A tyrosine on one of the target's helices sits against the CDR2 loop of the starting nanobody, offering a ring to pack on and a hydroxyl for hydrogen bonds. The target is a STAS/SEC14 domain-containing protein from Oceanospirillaceae. All structures and binding effects here are computed, and experiments would be needed to confirm them.

Target sequence: MAYSVVKDGEGIISVTYKDKVDLAERYSAVSDACKHIDDIAAVRLLIDVREVVVNMTLNEQKTFGNFLANKYELSEAKVAVLHKSDNNPNQAIDTYAYMQGYHLVEFTDPGEARLWLKGAIA

Starting nanobody: QVQLVESGGGLVQAGGSLRLSCAASGFTDVVWRMEWYRQAPGKEREGLYYIYRDGHGTRYADSVKGRFTISRDNAKNTVYLQMNSLKPEDTAVYYCNVIVVADDDTLSFYWGQGTQVTVSA

Here is the predicted structure of the unmutated complex.
Amino acid sequence: MAYSVVKDGEGIISVTYKDKVDLAERYSAVSDACKHIDDIAAVRLLIDVREVVVNMTLNEQKTFGNFLANKYELSEAKVAVLHKSDNNPNQAIDTYAYMQGYHLVEFTDPGEARLWLKGAIA
Amino acid sequence: QVQLVESGGGLVQAGGSLRLSCAASGFTDVVWRMEWYRQAPGKEREGLYYIYRDGHGTRYADSVKGRFTISRDNAKNTVYLQMNSLKPEDTAVYYCNVIVVADDDTLSFYWGQGTQVTVSA
Repeated sequence: MAYSVVKDGEGIISVTYKDKVDLAERYSAVSDACKHIDDIAAVRLLIDVREVVVNMTLNEQKTFGNFLANKYELSEAKVAVLHKSDNNPNQAIDTYAYMQGYHLVEFTDPGEARLWLKGAIA
Repeated sequence: QVQLVESGGGLVQAGGSLRLSCAASGFTDVVWRMEWYRQAPGKEREGLYYIYRDGHGTRYADSVKGRFTISRDNAKNTVYLQMNSLKPEDTAVYYCNVIVVADDDTLSFYWGQGTQVTVSA
């Protein structure tokens, strides 16, 4: 299983990628995450990439980053990307998305990511 | 002839301050993202801060919360790490890393050679 999607009791939609994940699986994960959206203005996403092995070319990562930035359902989303302290395997995707206005924020601590998503820290 | 040059490291007493700089020279393409990492002896490398071209940045490491601050000067292609209230545990080699974006949106990644920070008790 390349990914899982759950919405927790606090309303945070968590997408966890694990092992090899290609572009089609990235698209599928976003589609599944969007099924949990009740209000586009209140979307809070936790994207956990701590265990992912990126199976995408740089061009595919660019394509996915641009896709995120242009996804209407995510246009007002608060997005936290959670990666290990020594490496962000999502770095190219994150950069391409950020360049297009998808202002995700990166974390290495899951507690801080969740606090930020809830508005408890800036 | 692109270069990343870290500076500002050295020996400092606990409680002191240092300001690290990483100057990116020779780049004709846009330096979009700049980061600070550190690696202490016997430990894994640790991401500290990143900052995008628009000045938004986020601290990664809890261990430096409230003590370290990142900033950048786009005109000089330079990123800074202001380090206050230094502790012996902050002793490490500090590295900068940058992401450069070409006209065709190709990303290139560059690492500096590192600068030593030593904090004495």

Numbering is sequential along each chain, with no antibody scheme. That tyrosine is the target's Y98, on a helix with Q91, A92, T95, Y96 and M99, much of it covered by CDR3. CDR2 also reaches a target strand carrying V105 and E106, while the framework meets the loop at S85 and D86. Each mutant is compared with the baseline, the best design so far.

For the Y52W mutant, the interface is predicted to bind better. This CDR2 residue packs against the target's T95 and Y98 both before and after, so the likely gain is a broader ring covering the same patch. The binder's Y60 gives up a backbone hydrogen bond to target T108, but Y52W becomes the baseline.

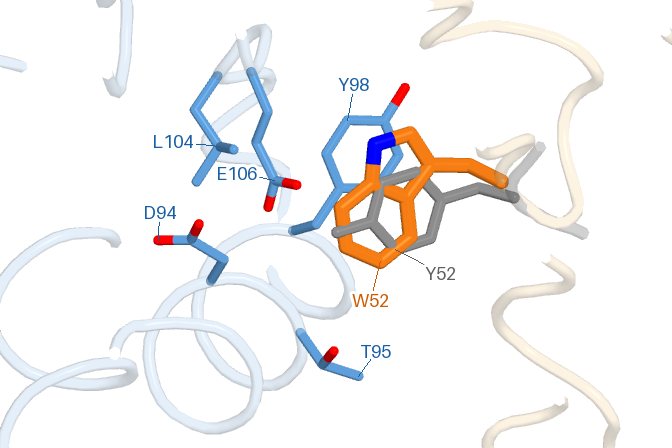
Y52W beside target T95 and Y98, with the old side chain gray, the new one orange and target residues blue. Dashes in these pictures mark polar contacts in a single prediction; the description keeps to bonds found in a majority of the models.

Should W52R be made, predicted recognition of the target deteriorates sharply. Arginine still lies against target Y98, and adds a salt bridge to E106 and a hydrogen bond to the L104 backbone, but it lets go of T95. Those polar contacts apparently cannot replace a broad ring on the helix, so W52 stays.

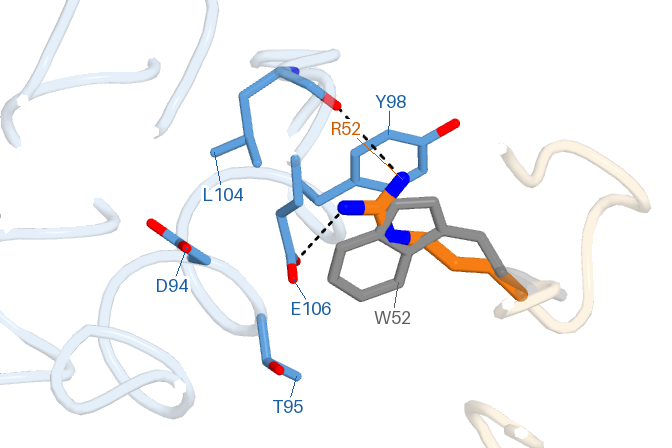
W52R near target T95, Y98, L104 and E106.

In this binder, W52D greatly reduces predicted binding. The model cannot place this mutant reliably, so there are no new contacts to interpret. A short acid would plausibly cover little of target T95 and Y98 while bringing negative charge near D94 and E106.

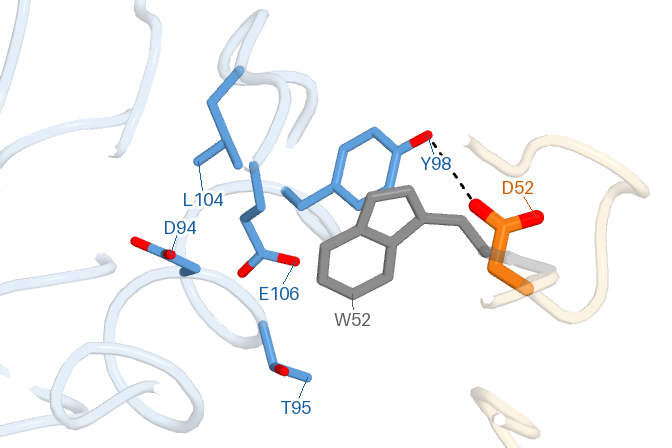
W52D with target D94, T95, Y98 and E106.

L107V, in CDR3, is expected to make the binder less sticky toward the target. In the baseline, leucine reaches target L58, A92, T95 and Y96. The shorter valine keeps only Y96, through packing and a backbone hydrogen bond, which suggests it leaves this largely nonpolar patch underfilled. Leucine stays.

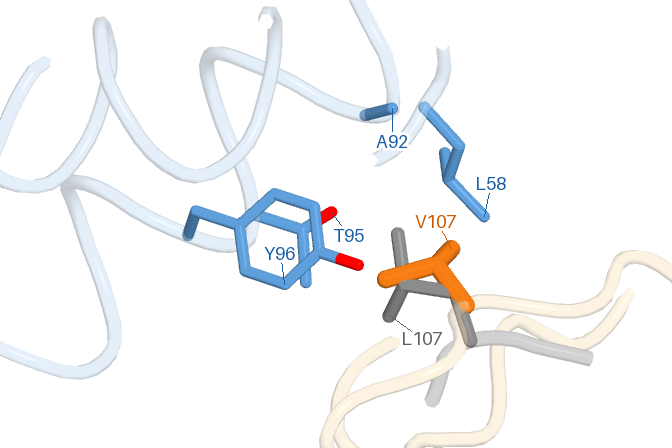
L107V among target L58, A92, T95 and Y96.

Y50W/D105V is predicted to be very unfavorable for binding. In CDR2, tryptophan preserves the tyrosine's packing and hydrogen bond to target E106 and also touches V105. In CDR3, valine keeps the backbone bond to target Y96 but loses the aspartate's packing and salt bridge with K62. That charge pair is a reasonable suspect, though the larger ring could also be responsible. Neither substitution is kept.

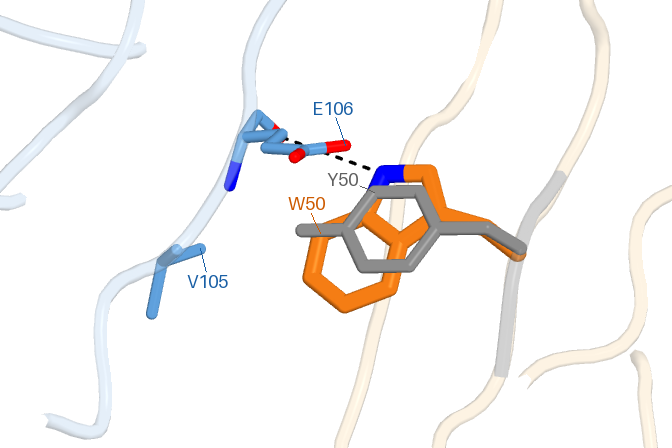
Y50W beside target V105 and E106.

For binding to the target, I99V/F109V is computed to be beneficial. Both CDR3 residues originally pack against target Q91. Now V99 touches Q91 and T95, while V109 only grazes Q91. The binder's N97 gains a hydrogen bond to Q91, and G47 and Y60 gain backbone bonds to target S85 and T108. Less bulk may give the glutamine room to meet polar partners, although the two substitutions cannot be credited separately. Both join the baseline.

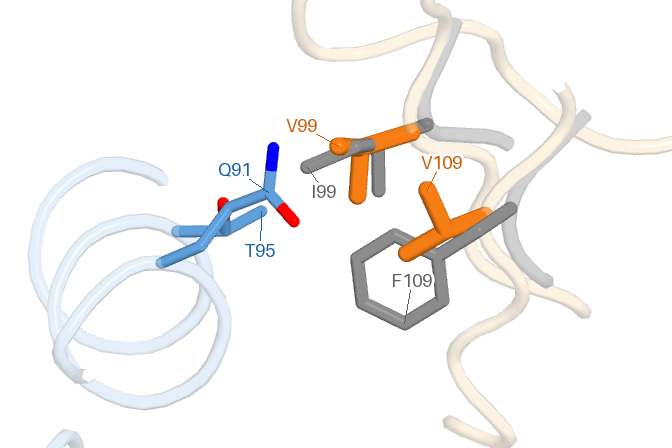
I99V/F109V near target Q91 and T95.

For the V101Y/V109Q mutant, the modelled interface binds worse. Tyrosine at CDR3 position 101 packs on target M99, as valine did, and the new Q109 hydrogen-bonds to target Q91. However, the binder's N97 loses its own bond to Q91, and G47 loses one to target S85. The new glutamine may simply displace an existing partner, but the tyrosine's share is unknown. The baseline stands.

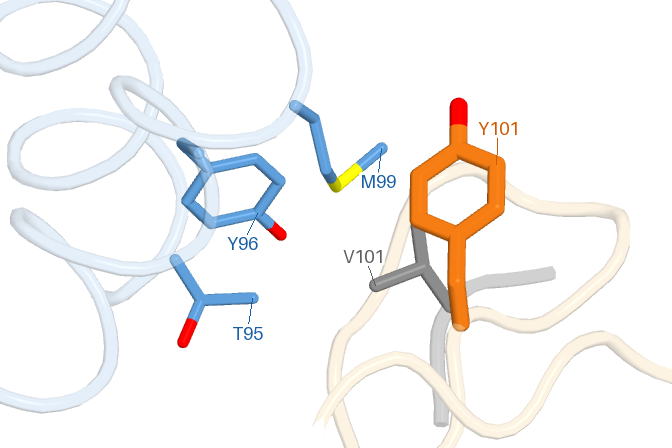
V101Y with target T95, Y96 and M99.

Should E46K/Y50D be made, recognition is expected to fall steeply. The framework lysine packs against target S85, which glutamate hardly reached. Aspartate at 50 gives up the tyrosine's packing and hydrogen bond and puts a negative charge beside target E106. The salt bridge from binder R59 to target E112 also goes. Repulsion and lost packing at 50 seem the likelier cause, and the pair is dropped.

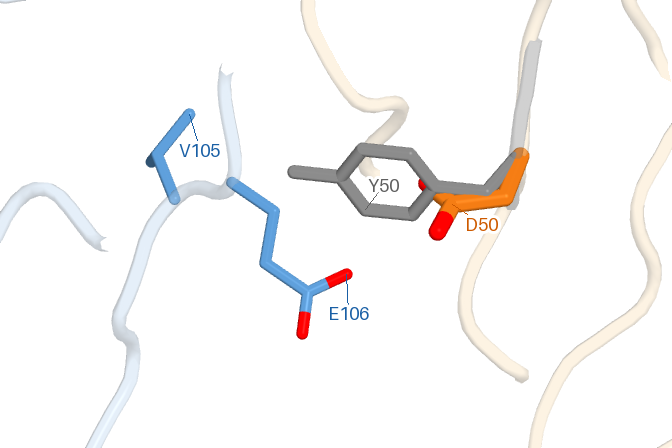
Y50D beside target V105 and E106.

In this binder, G47R/L107I reduces predicted binding. Framework G47 pairs backbone to backbone with target S85, whereas arginine packs on S85 and bonds to its backbone without that pairing. Isoleucine retains target A92, T95 and Y96 but loses L58 and the backbone bond to Y96. The binder's E35 and N97 also release Q91. Branching near the backbone may suit 107 poorly, as with valine, though the arginine confounds the comparison. Neither is kept.

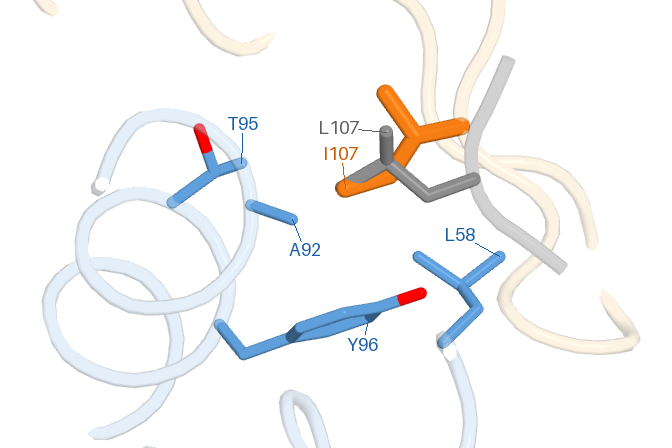
L107I among target L58, A92, T95 and Y96.

Y49S/V100L makes the binder stickier toward the target in the predictions. Neither framework position 49 nor CDR3 position 100 touches the target consistently, before or after, so direct contacts do not explain it. Elsewhere, W52 extends onto target D94 and R59 settles against target V105 and F107, while binder T58, G47 and Y60 each give up some contact. An indirect shift in how the loops sit is possible. This becomes the baseline.

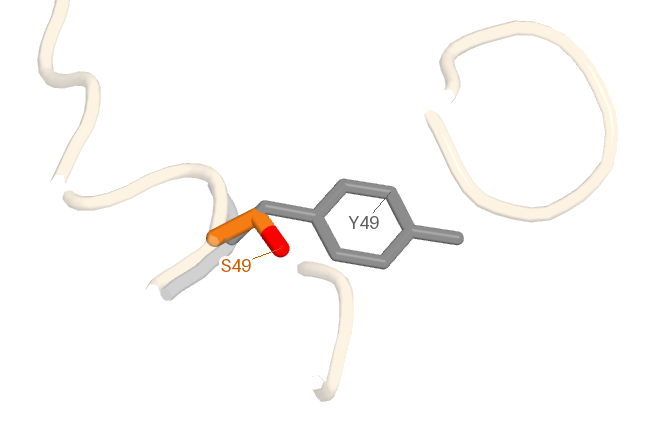
Y49S, with no target residue close enough to be drawn.

L107A is predicted to be strongly unfavorable for binding. Alanine holds on to target Y96 but cannot reach L58, A92 or T95, and the nearby binder D105 loses its salt bridge to target K62. The leucine may therefore both fill the patch and steady the loop around it, and it remains in the baseline.

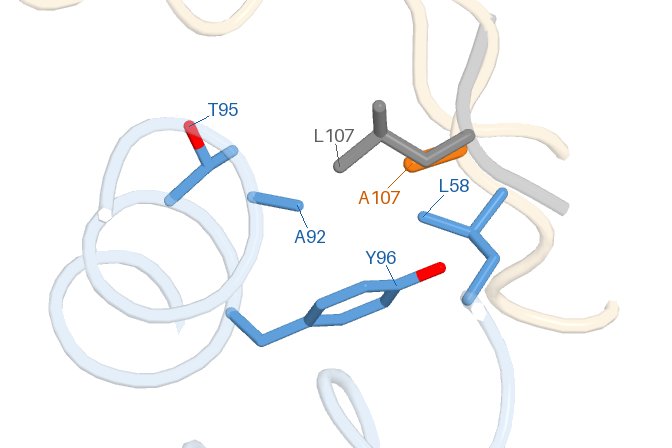
L107A among target L58, A92, T95 and Y96.

For binding, T106S/L107G is expected to be highly detrimental. Serine at binder position 106 only brushes target Y96, as threonine did. Glycine keeps the backbone bond to Y96 but loses all the leucine's packing, and the salt bridge from binder D105 to target K62 breaks again. Given the alanine result, the missing side chain at 107 is probably the main cost. Both are discarded.

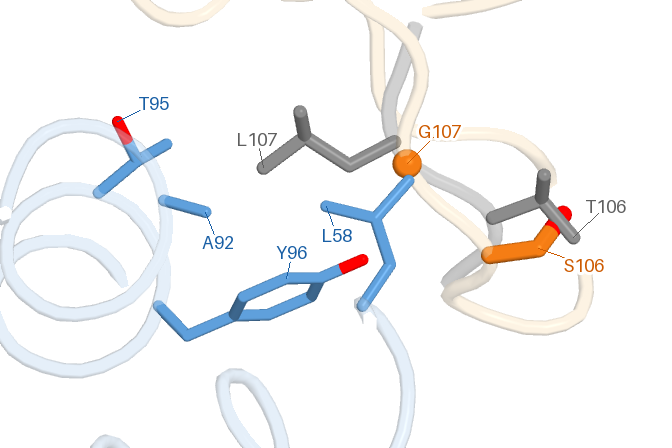
T106S/L107G with target L58, A92, T95 and Y96.

For the G47E mutant, the interface is predicted to bind about the same. The backbone pairing with target S85 survives, and glutamate adds a hydrogen bond to target H83 while approaching the like charge of E106. Those effects may cancel. This framework position evidently can accept a side chain, but the baseline keeps glycine.

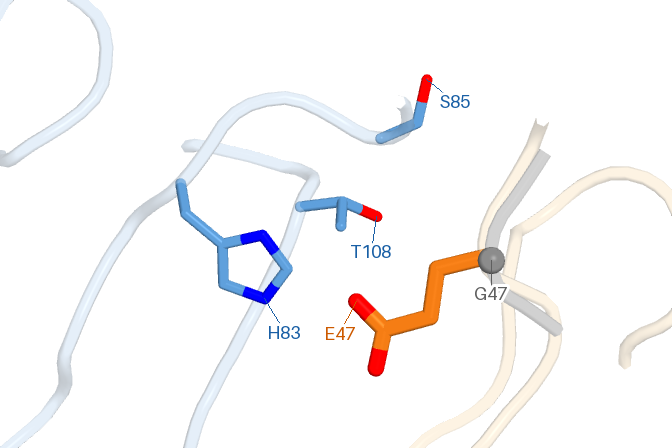
G47E near target H83, S85 and T108.

Should W52Y/V99I be made, predicted recognition deteriorates. Both substitutions restore starting residues. Tyrosine keeps target T95 and Y98 and hydrogen-bonds to E106, but loses D94. Isoleucine packs on target Q91 as valine did, while the binder's N97 loses its bond there. This fits the earlier preference for tryptophan at 52 and possible crowding around Q91, so W52 and V99 stay.

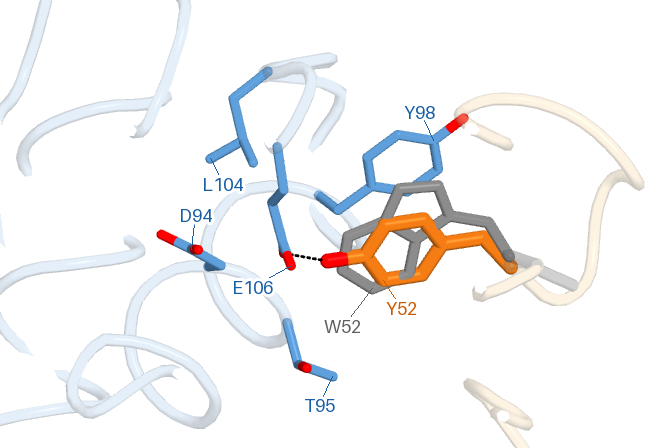
W52Y near target D94, T95, Y98 and E106.

In this binder, N97Q/L107F leaves predicted binding essentially unaltered. Glutamine maintains the asparagine's hydrogen bond to target Q91, although the binder's E35 loses its own. Phenylalanine covers the same target residues as leucine and also reaches Q91, but lacks the backbone bond to Y96. Another large hydrophobic residue thus seems acceptable at 107, at least in this pairing. The baseline is unchanged.

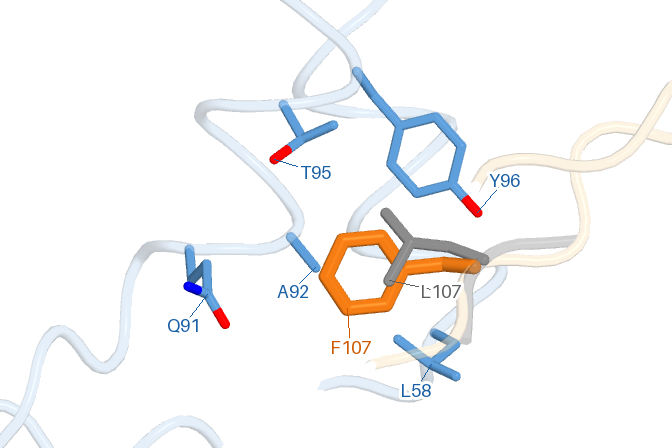
L107F among target L58, Q91, A92, T95 and Y96.

T106L/V109Y is computed to make the binder much less sticky. Leucine at 106 makes only glancing contact with target L58 and Y96. Tyrosine at 109 packs against target Q91, as does binder R33, while the binder's N97 and V99 both lose hold of it. Bulk at 109 again coincides with a missing N97 bond, which suggests crowding, though the leucine may contribute. Neither is kept.

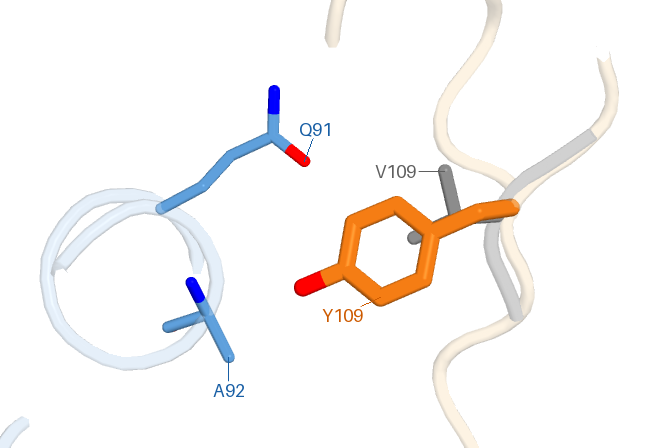
V109Y beside target Q91 and A92.

The best design overall carries Y49S/Y52W/I99V/V100L/F109V. It is predicted to bind far better than the start, with a confidently modelled interface.

Final nanobody: QVQLVESGGGLVQAGGSLRLSCAASGFTDVVWRMEWYRQAPGKEREGLSYIWRDGHGTRYADSVKGRFTISRDNAKNTVYLQMNSLKPEDTAVYYCNVVLVADDDTLSVYWGQGTQVTVSA

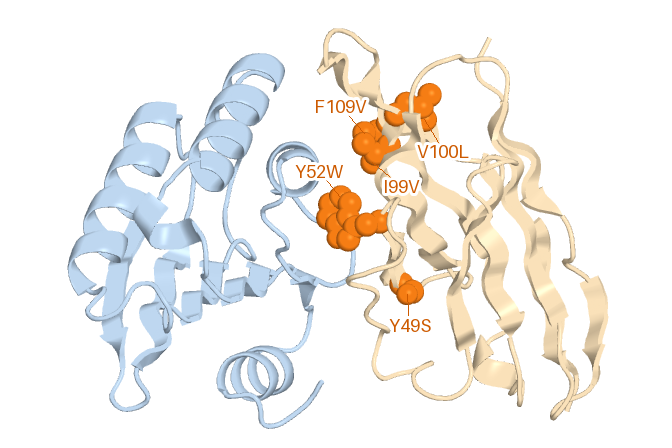
The whole final complex, with the target pale blue, the binder pale orange and side chains that differ from the start as orange spheres.

On the target's helix, the predictions favor a broad aromatic at binder position 52, ideally tryptophan, over D94, T95 and Y98. They also favor a large hydrophobic residue at 107 that reaches target L58, A92, T95 and Y96, with leucine preferred to shorter side chains and phenylalanine apparently tolerated. Around target Q91, they favor valines at 99 and 109, leaving room for hydrogen bonds from binder E35 and N97.

The best model also retains binder Y50 against target E106, W32 and V101 on target M99, and D54 on target Y98. Its salt bridges join binder D105 to target K62, R33 to target E106, and R59 and K65 to target E112, though none was tested alone. S49 and L100 are favored as a pair, for reasons that remain unclear. The predictions argue against charge at 52 and small residues at 107 and, less directly, against an acid at 50 or bulk at 109. An extra hydrogen bond or salt bridge is unlikely to pay for lost packing on this helix.